# Fitting a helical minibinder to a DUF427 domain

A surface that mixes aromatic rings with charged groups poses a double problem. A binder has to cover the rings while leaving any polar group it buries with a suitable partner. The target here, a bacterial DUF427 domain-containing protein, offered such a surface, with tyrosines, prolines and a tryptophan among acidic and basic residues on strands and loops.

Target sequence: MSTHSVPNDKPVKIPGPDHPITIEQHRARVIVMAGGQVIADTHDALTLREARYPAVLYIPRRDVDMTRLERTAHATYCPYKGECAYFSIPSAGERGTNAVWTYEHPYDAGAPIREHLAFYPDRVDSITQEPAAH

Starting binder, 76 residues: MSKIERLAAKFIKLMDDQPAISLAIYADADDERDIRRIVIEVALEFFGDDLTPAELREFVDEMMDYLRKNYRWRRR

Predicted complex (target, then binder):
Amino acid sequence: MSTHSVPNDKPVKIPGPDHPITIEQHRARVIVMAGGQVIADTHDALTLREARYPAVLYIPRRDVDMTRLERTAHATYCPYKGECAYFSIPSAGERGTNAVWTYEHPYDAGAPIREHLAFYPDRVDSITQEPAAH
Amino acid sequence: MSKIERLAAKFIKLMDDQPAISLAIYADADDERDIRRIVIEVALEFFGDDLTPAELREFVDEMMDYLRKNYRWRRR
């Protein structure tokens, strides 16, 4: 009989009144600067609101200069959103370590943020918003 | 290791594991009262079954001391 280590099952939670998650189109242009360079520039950001936490901007991967990011071995887990992967921004030096996160295979509640990246504001030069040009 | 110290270590790991929580505490909070509110809310959601009200107060005080020592908040 082969011994198969039973993994410590990762909890899966579904958002509800005690822990809501909403994801909506963000109306403003969002620009991320790091290491003196534009890392991201998008009109298609999403605003994710979760529980009572401050809102998080998720930027579509297609609007991020991925050549300036390095995927790292760091990984975490959210019971509501799934496995989280990380990138560093080498041009930002040590400050840029694991400055960017993404849920590559989010659970249903996070489905719209698939193929989007989020940035720690204190690990980049700036995250700025401009009103959408009409 | 005391119960409060063990829970503090778990809270620190929880922040590392969930960017939304670490962002709320490290990057977005405007002042210490906002950070304390977030610490309380996260502790109740994830550790609430493990804490009496007195233990919650002690835990929150210890976490606020840790956070003050381990990064510099700028008042806005």
């Amino acid at each position: 009989m082969s011994t198969h280590s039973v993994p410590n099952d990762k909890p899966v939670k579904i958002p509800g009144p005690d822990h809501p998650i909403t994801i909506e189109q963000h109306r403003a242009r969002v620009i991320v600067m790091a290491g003196g360079q534009v890392i991201a520039d998008t009109h298609d950001a999403l605003t994710l609101r979760e529980a009572r936490y401050p809102a998080v901007l998720y930027i579509p991967r297609r609007d991020v200069d991925m050549t300036r990011l390095e995927r790292t071995a760091h990984a975490t887990y959210c019971p509501y959103k799934g496995e989280c992967a990380y990138f560093s921004i080498p041009s930002a030096g040590e400050r840029g370590t694991n400055a960017v996160w993404t849920y590559e295979h989010p659970y249903d509640a996070g489905a719209p943020i698939r193929e989007h990246l989020a940035f720690y504001p204190d690990r980049v030069d700036s995250i700025t918003q401009e009103p959408a040009a009409h | 290791m005391s119960k409060i110290e063990r829970l503090a270590a778990k809270f620190i790991k929880l922040m590392d594991d969930q960017p939304a929580i670490s962002l709320a505490i490290y990057a977005d909070a405007d002042d210490e009262r906002d950070i304390r509110r977030i610490v309380i809310e996260v502790a109740l959601e994830f550790f609430g079954d493990d804490l009496t009200p007195a233990e919650l107060r002690e835990f929150v005080d210890e976490m606020m001391d840790y956070l003050r020592k381990n990064y510099r908040w700028r008042r806005r």

All structures and binding outcomes below came from prediction, and none was measured. Each variant was made from the best design so far and compared with it.

## Helix 2 and the N-terminal region

The first variant had glutamate in place of Asp16, leucine in place of Pro19, serine in place of Ala20 and valine in place of Ala24. According to the prediction, it bound far worse than the starting design. Originally, Pro19 had rested against the target's Tyr86 and Trp101, Ala20 against its Tyr53 and Ala24 against its Pro54, while Asp16 only grazed the surface. The variant had no reliable binding geometry. Larger side chains may have crowded a close fit, but no single change could be blamed.

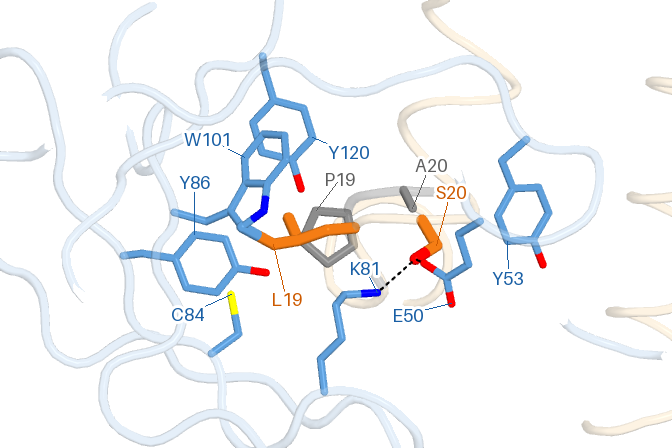
Leucine in place of Pro19 and serine in place of Ala20 near target Tyr53, Tyr86 and Trp101, with old side chains gray, new ones orange and target residues blue. Throughout, dashed lines are the polar contacts of just the one model drawn; the text counts only contacts that most of the models share.

The next variant combined leucine in place of Asp17, phenylalanine in place of both Pro19 and Ser22, and aspartate in place of Glu41. Our calculations indicated that these changes strongly disfavored complex formation. Asp17 had made a backbone hydrogen bond with target Thr76, Ser22 a hydrogen bond with target Tyr120, and Glu41 a salt bridge with target Arg52. No convincing complex emerged, perhaps because the added bulk could not be accommodated.

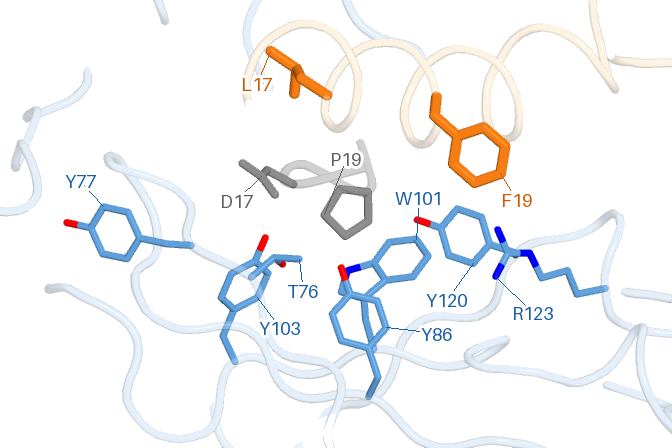
Phenylalanine in place of Pro19 and leucine in place of Asp17, overlaid on the earlier pose near target Thr76, Tyr86 and Trp101.

With glutamine in place of Met1, the predicted outcome was a less stable complex. Neither residue kept in touch with the target. Elsewhere, binder Leu23 lost contact with target Trp101 and Tyr120, and binder Arg37 was no longer close to the like-charged target Arg52. These distant shifts gave no clear explanation.

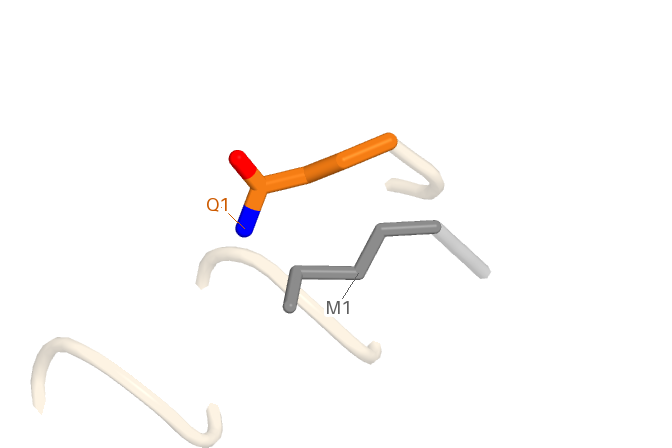
Glutamine in place of Met1, with no target residue near enough to draw.

For methionine in place of Ala27, computed binding was about steady. Alanine had touched target Pro121 and Asp122, whereas methionine met only Asp122, and binder Ser22 lost its hydrogen bond to target Tyr120. The longer side chain seemed tolerable but offered no gain, so the starting design was kept.

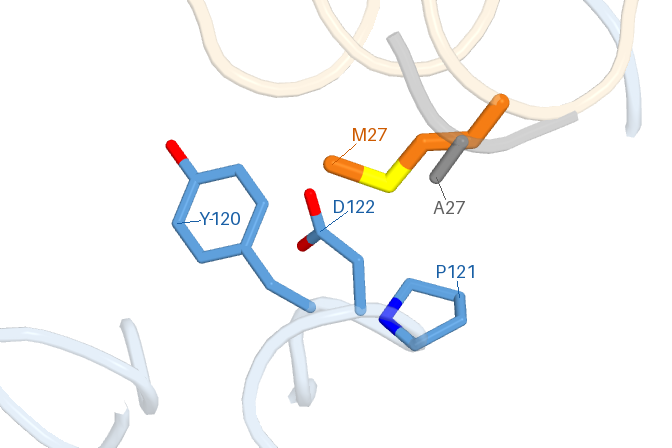
Methionine in place of Ala27, beside target Tyr120, Pro121 and Asp122.

## Helix 3 and the target's loops

Once alanine was put in place of Asp16, glutamate in place of Asp17, histidine in place of Tyr26 and tyrosine in place of Glu45, the modelled interaction was severely undermined. Asp16 and Tyr26 had been marginal contacts, but Glu45 had hydrogen-bonded to target His19 and Tyr80. No dependable pose was found. Exchanging that carboxylate for a bulky ring was a plausible cause, although the change to Asp17, beside target Thr76, could also have mattered.

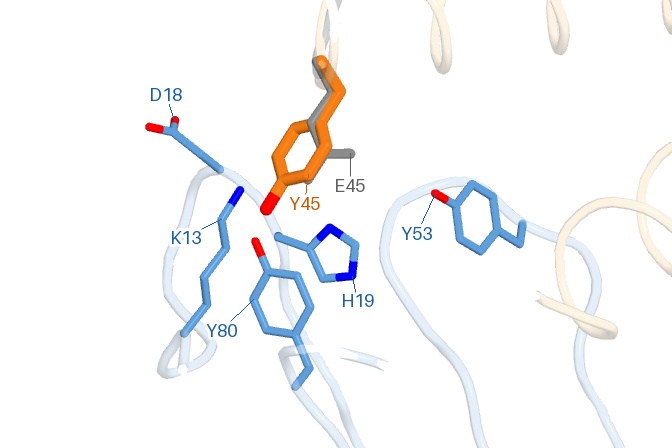
Tyrosine in place of Glu45, overlaid on the earlier pose near target Lys13, His19 and Tyr80.

A variant with only leucine in place of Glu41 had greatly decreased predicted affinity. Glutamate had both lain against target Arg52 and formed a salt bridge with it, and the leucine variant could not be placed with confidence. Leucine can cover an arginine's hydrocarbon stem but cannot pair with its charged tip, which suggested that this position needed polar chemistry.

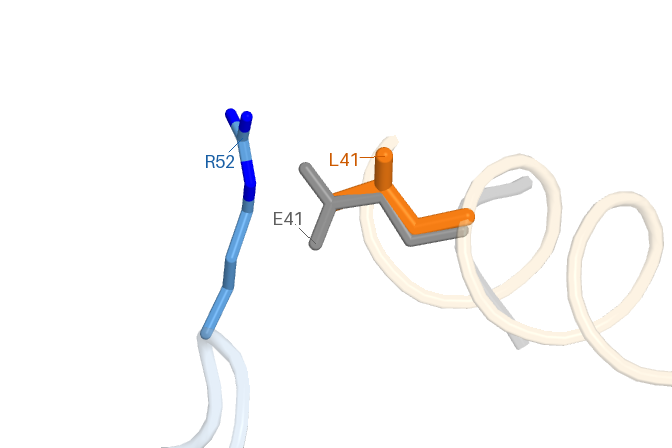
Leucine in place of Glu41, beside target Arg52.

Next came glutamate in place of Gln18, tyrosine in place of Ile21, glycine in place of Ala27 and isoleucine in place of Glu41. The prediction had this variant binding far worse than the best design so far, with no settled pose. Gln18 had brushed target Tyr77, Cys78 and Pro79, and Ile21 had leaned on target Tyr53. Another hydrocarbon facing target Arg52 might have been enough to cause the loss, leaving the other changes hard to judge.

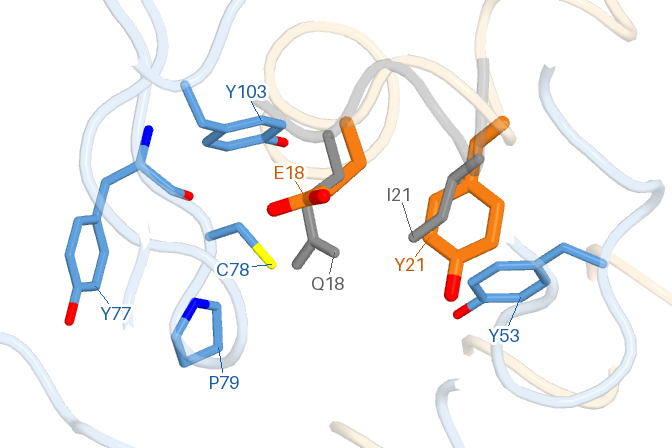
Glutamate in place of Gln18 and tyrosine in place of Ile21, overlaid on the earlier pose near target Tyr53, Cys78 and Pro79.

Our calculations indicated that tyrosine in place of Phe46 strongly favored complex formation. Phenylalanine had made no lasting contact, whereas tyrosine lightly touched target Lys13, Pro79 and Tyr80. Binder Gln18 settled against target Cys78, and binder Glu45 now formed a salt bridge with target Lys13, although binder Leu23 lost contact with target Trp101 and Tyr120. The added hydroxyl may have suited this polar edge, though such light contacts did not fully explain so large a gain. This variant became the best design so far, and Tyr46 was carried forward.

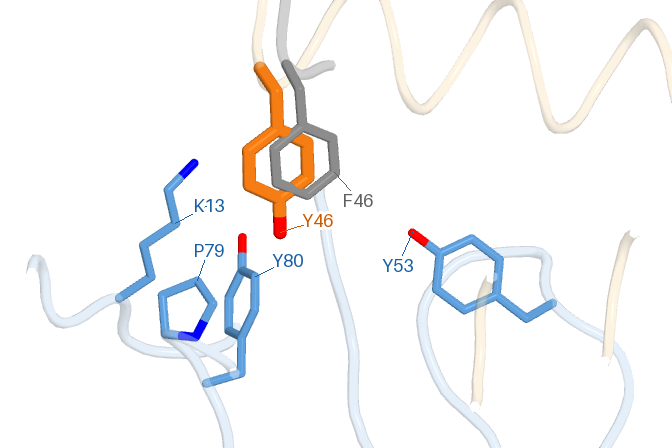
Tyrosine in place of Phe46, near target Lys13, Pro79 and Tyr80.

With valine in place of Ala24, isoleucine in place of Glu45, phenylalanine in place of Tyr46 and histidine in place of Arg75, the computed outcome was a greatly destabilized complex. Arg75 had not engaged the target, but the other changes added bulk beside target Pro54, removed the carboxylate serving target Lys13, His19 and Tyr80, and took away the new hydroxyl. Any of these could have contributed to the lack of a credible pose.

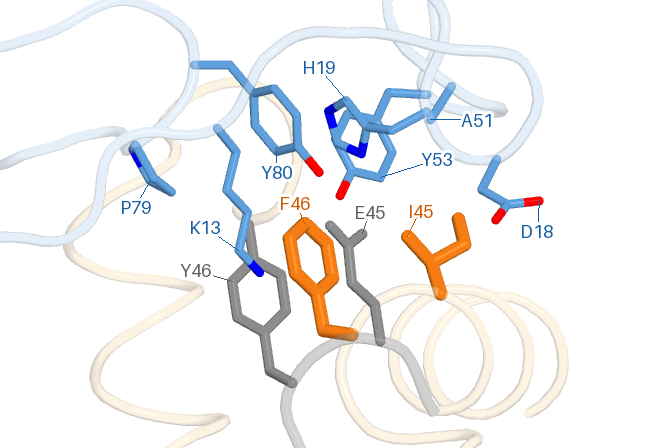
Isoleucine in place of Glu45 and phenylalanine in place of Tyr46, near target Lys13, His19 and Tyr80.

## Helix 4 and the contacts with target Arg52 and Tyr120

For alanine in place of Glu62, predicted binding was essentially unchanged. Neither side chain on helix 4 engaged the target, so this charge appeared dispensable. The change was not kept.

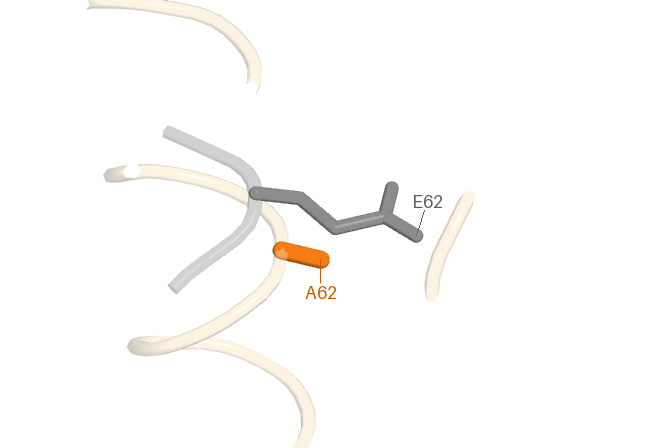
Alanine in place of Glu62, with no target residue within drawing range.

Once glycine was put in place of Asp17, asparagine in place of both Ser22 and Glu41, and phenylalanine in place of Tyr26, the modelled interaction was weakened. Gly17 kept the hydrogen bond to target Thr76, which needed only backbone atoms. Asn22 touched target Tyr120 without hydrogen-bonding, Phe26 lost a faint contact with target Asp122, and Asn41 scarcely reached target Arg52. Several small losses may have added up.

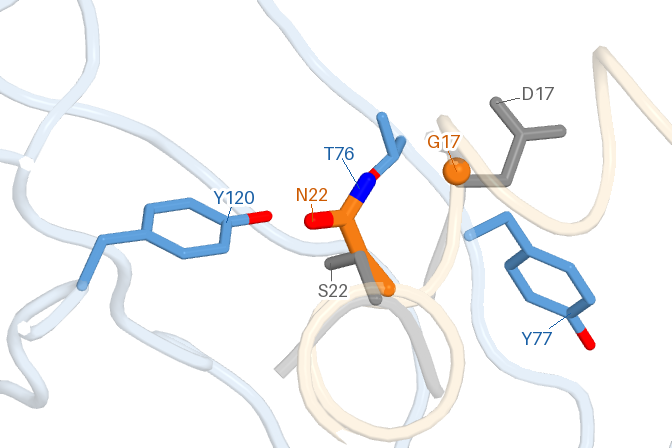
Glycine in place of Asp17 and asparagine in place of Ser22, near target Thr76, Tyr77 and Tyr120.

The variant with phenylalanine in place of Glu41 showed a large drop in predicted affinity. In the best design so far, glutamate lay against target Arg52, while the ring spread across target Ala51, Arg52 and Tyr53. As with leucine, the likely cost was removing an acid from beside the arginine, and broader contact did not compensate.

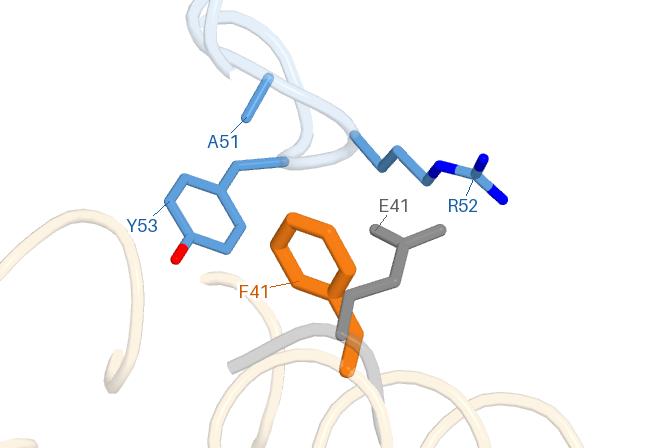
Phenylalanine in place of Glu41, beside target Ala51, Arg52 and Tyr53.

According to the prediction, glutamine in place of Ser22 made no real difference to binding. Glutamine preserved the hydrogen bond to target Tyr120, and binder Leu23 regained contact with target Trp101 and Tyr120. Either polar side chain apparently served, and serine stayed.

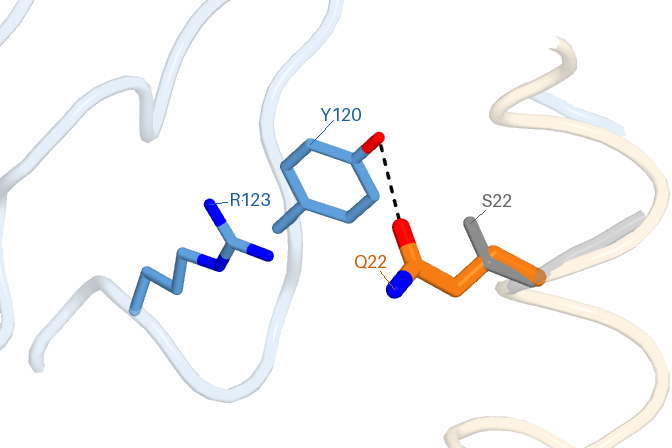
Glutamine in place of Ser22, near target Tyr120 and Arg123.

Our calculations indicated that serine in place of Ala20, valine in place of Glu41, phenylalanine in place of Tyr46 and tyrosine in place of Arg75 together strongly disfavored complex formation. No trustworthy pose remained. Ala20 had touched target Tyr53, and Arg75 had no steady partner. The likelier culprits were the hydrocarbon facing target Arg52 and the missing hydroxyl near target Lys13, since similar changes had each mattered alone.

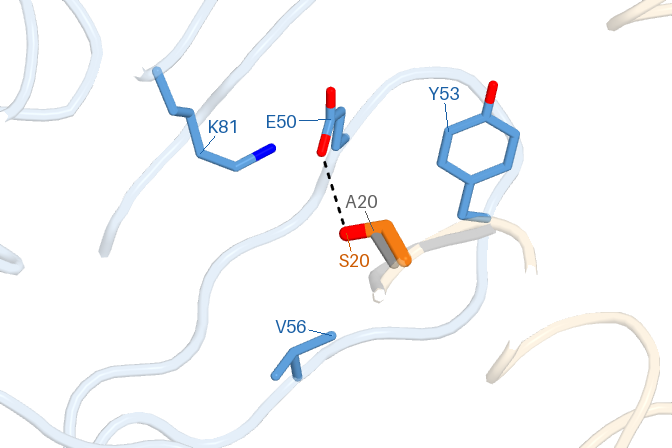
Serine in place of Ala20, near target Glu50, Tyr53, Val56 and Lys81.

## The turn into helix 2 and its neighbors

With serine in place of Ala20 as the only change, the predicted stability of the complex was about the same. Serine kept alanine's contact with target Tyr53 and added a hydrogen bond to target Glu50. That bond may merely have repaid the cost of taking both groups out of water. The change was not adopted, but it seemed unlikely to have caused the earlier losses by itself.

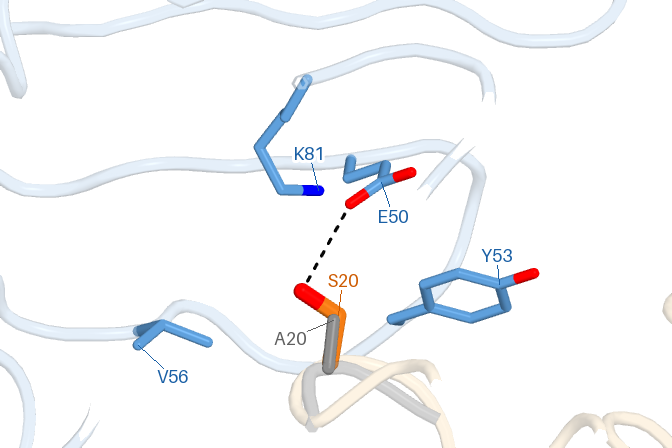
Serine in place of Ala20, shown with target Glu50, Tyr53, Val56 and Lys81.

For aspartate in place of Gln18, computed binding was lower. Glutamine had rested against target Cys78. Aspartate gave up that contact and formed a salt bridge with target Lys81, but it also approached the negatively charged target Glu50. Repulsion and lost packing probably outweighed the new ion pair.

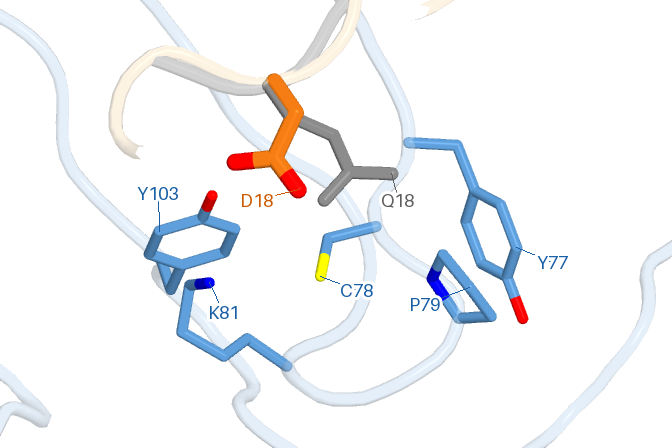
Aspartate in place of Gln18, near target Cys78, Pro79 and Lys81.

Once valine was put in place of Asp17, the predicted interaction was badly undermined, and no well-defined complex formed. Glycine had preserved the backbone hydrogen bond to target Thr76, so that bond did not require an acid. Valine branches close to the backbone and may have distorted the end of helix 1 or obstructed the approach.

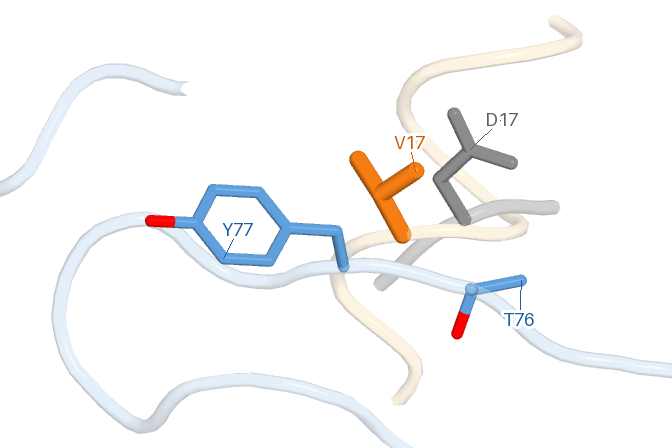
Valine in place of Asp17, beside target Thr76 and Tyr77.

Another variant combined serine in place of Ala20, valine in place of Leu23, aspartate in place of Glu41 and lysine in place of Leu44. Its predicted affinity increased relative to the best design so far. Ser20 again hydrogen-bonded to target Glu50. Where Leu23 had touched target Val56 and Pro121, Val23 met target Trp101, Tyr120 and Pro121. Asp41 formed a salt bridge with target Arg52, and binder Arg37 came to rest against the same arginine. Position 44 stayed clear of the target. Better seating of helix 2 and the ion pair were both plausible contributors, but only serine had been tried alone, without benefit. All four changes were kept.

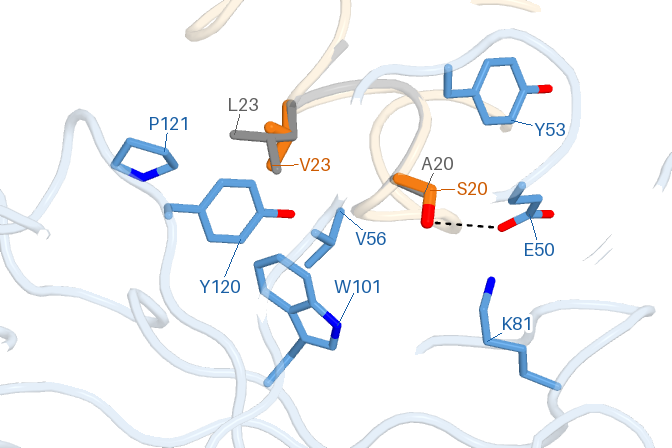
Valine in place of Leu23 and serine in place of Ala20, near target Glu50, Tyr53, Trp101, Tyr120 and Pro121.

## What this target wants from a binder

That last variant was the best overall, with Ser20, Val23, Asp41, Lys44 and Tyr46. It had a confidently modelled interface and was predicted to bind far better than the starting design.

Final binder: MSKIERLAAKFIKLMDDQPSISVAIYADADDERDIRRIVIDVAKEYFGDDLTPAELREFVDEMMDYLRKNYRWRRR

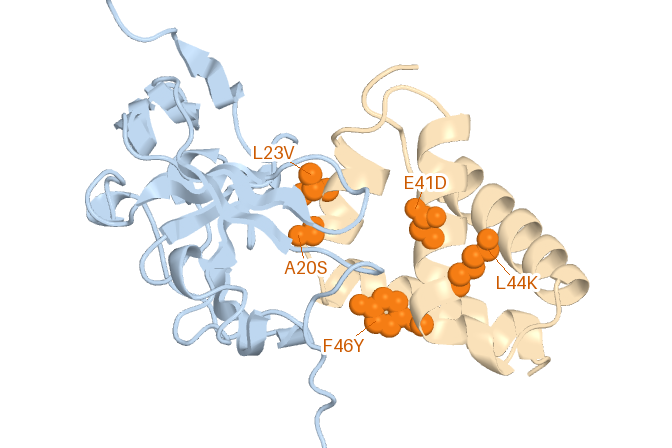
The whole final complex, with the target pale blue, the binder pale orange and side chains that differ from the start shown as orange spheres.

The predictions favored a close-fitting, largely nonpolar helix 2. Binder Pro19 and Val23 met target Trp101, Ala24 and Ala27 met target Pro54 and Pro121 respectively, and Ile21 joined Ile38 and Val42 of helix 3 around target Tyr53. Binder position 20 accepted alanine or serine, and position 22 accepted serine or glutamine facing target Tyr120. Just before helix 2, the predictions favored aspartate at binder position 17, its backbone bonded to target Thr76, and neutral glutamine at 18.

On helix 3, they favored an acid at binder position 41 for target Arg52 and tyrosine at 46 near target Lys13, the clearest single gain. Glutamate at 45, serving target Lys13, His19 and Tyr80, also looked worth keeping, though it was never changed alone.

The predictions argued against hydrophobic residues at binder position 41, valine at 17 and aspartate at 18. Bulkier residues at 19 and 24 appeared only in combinations that fared badly, so they remained suspect without being individually ruled out.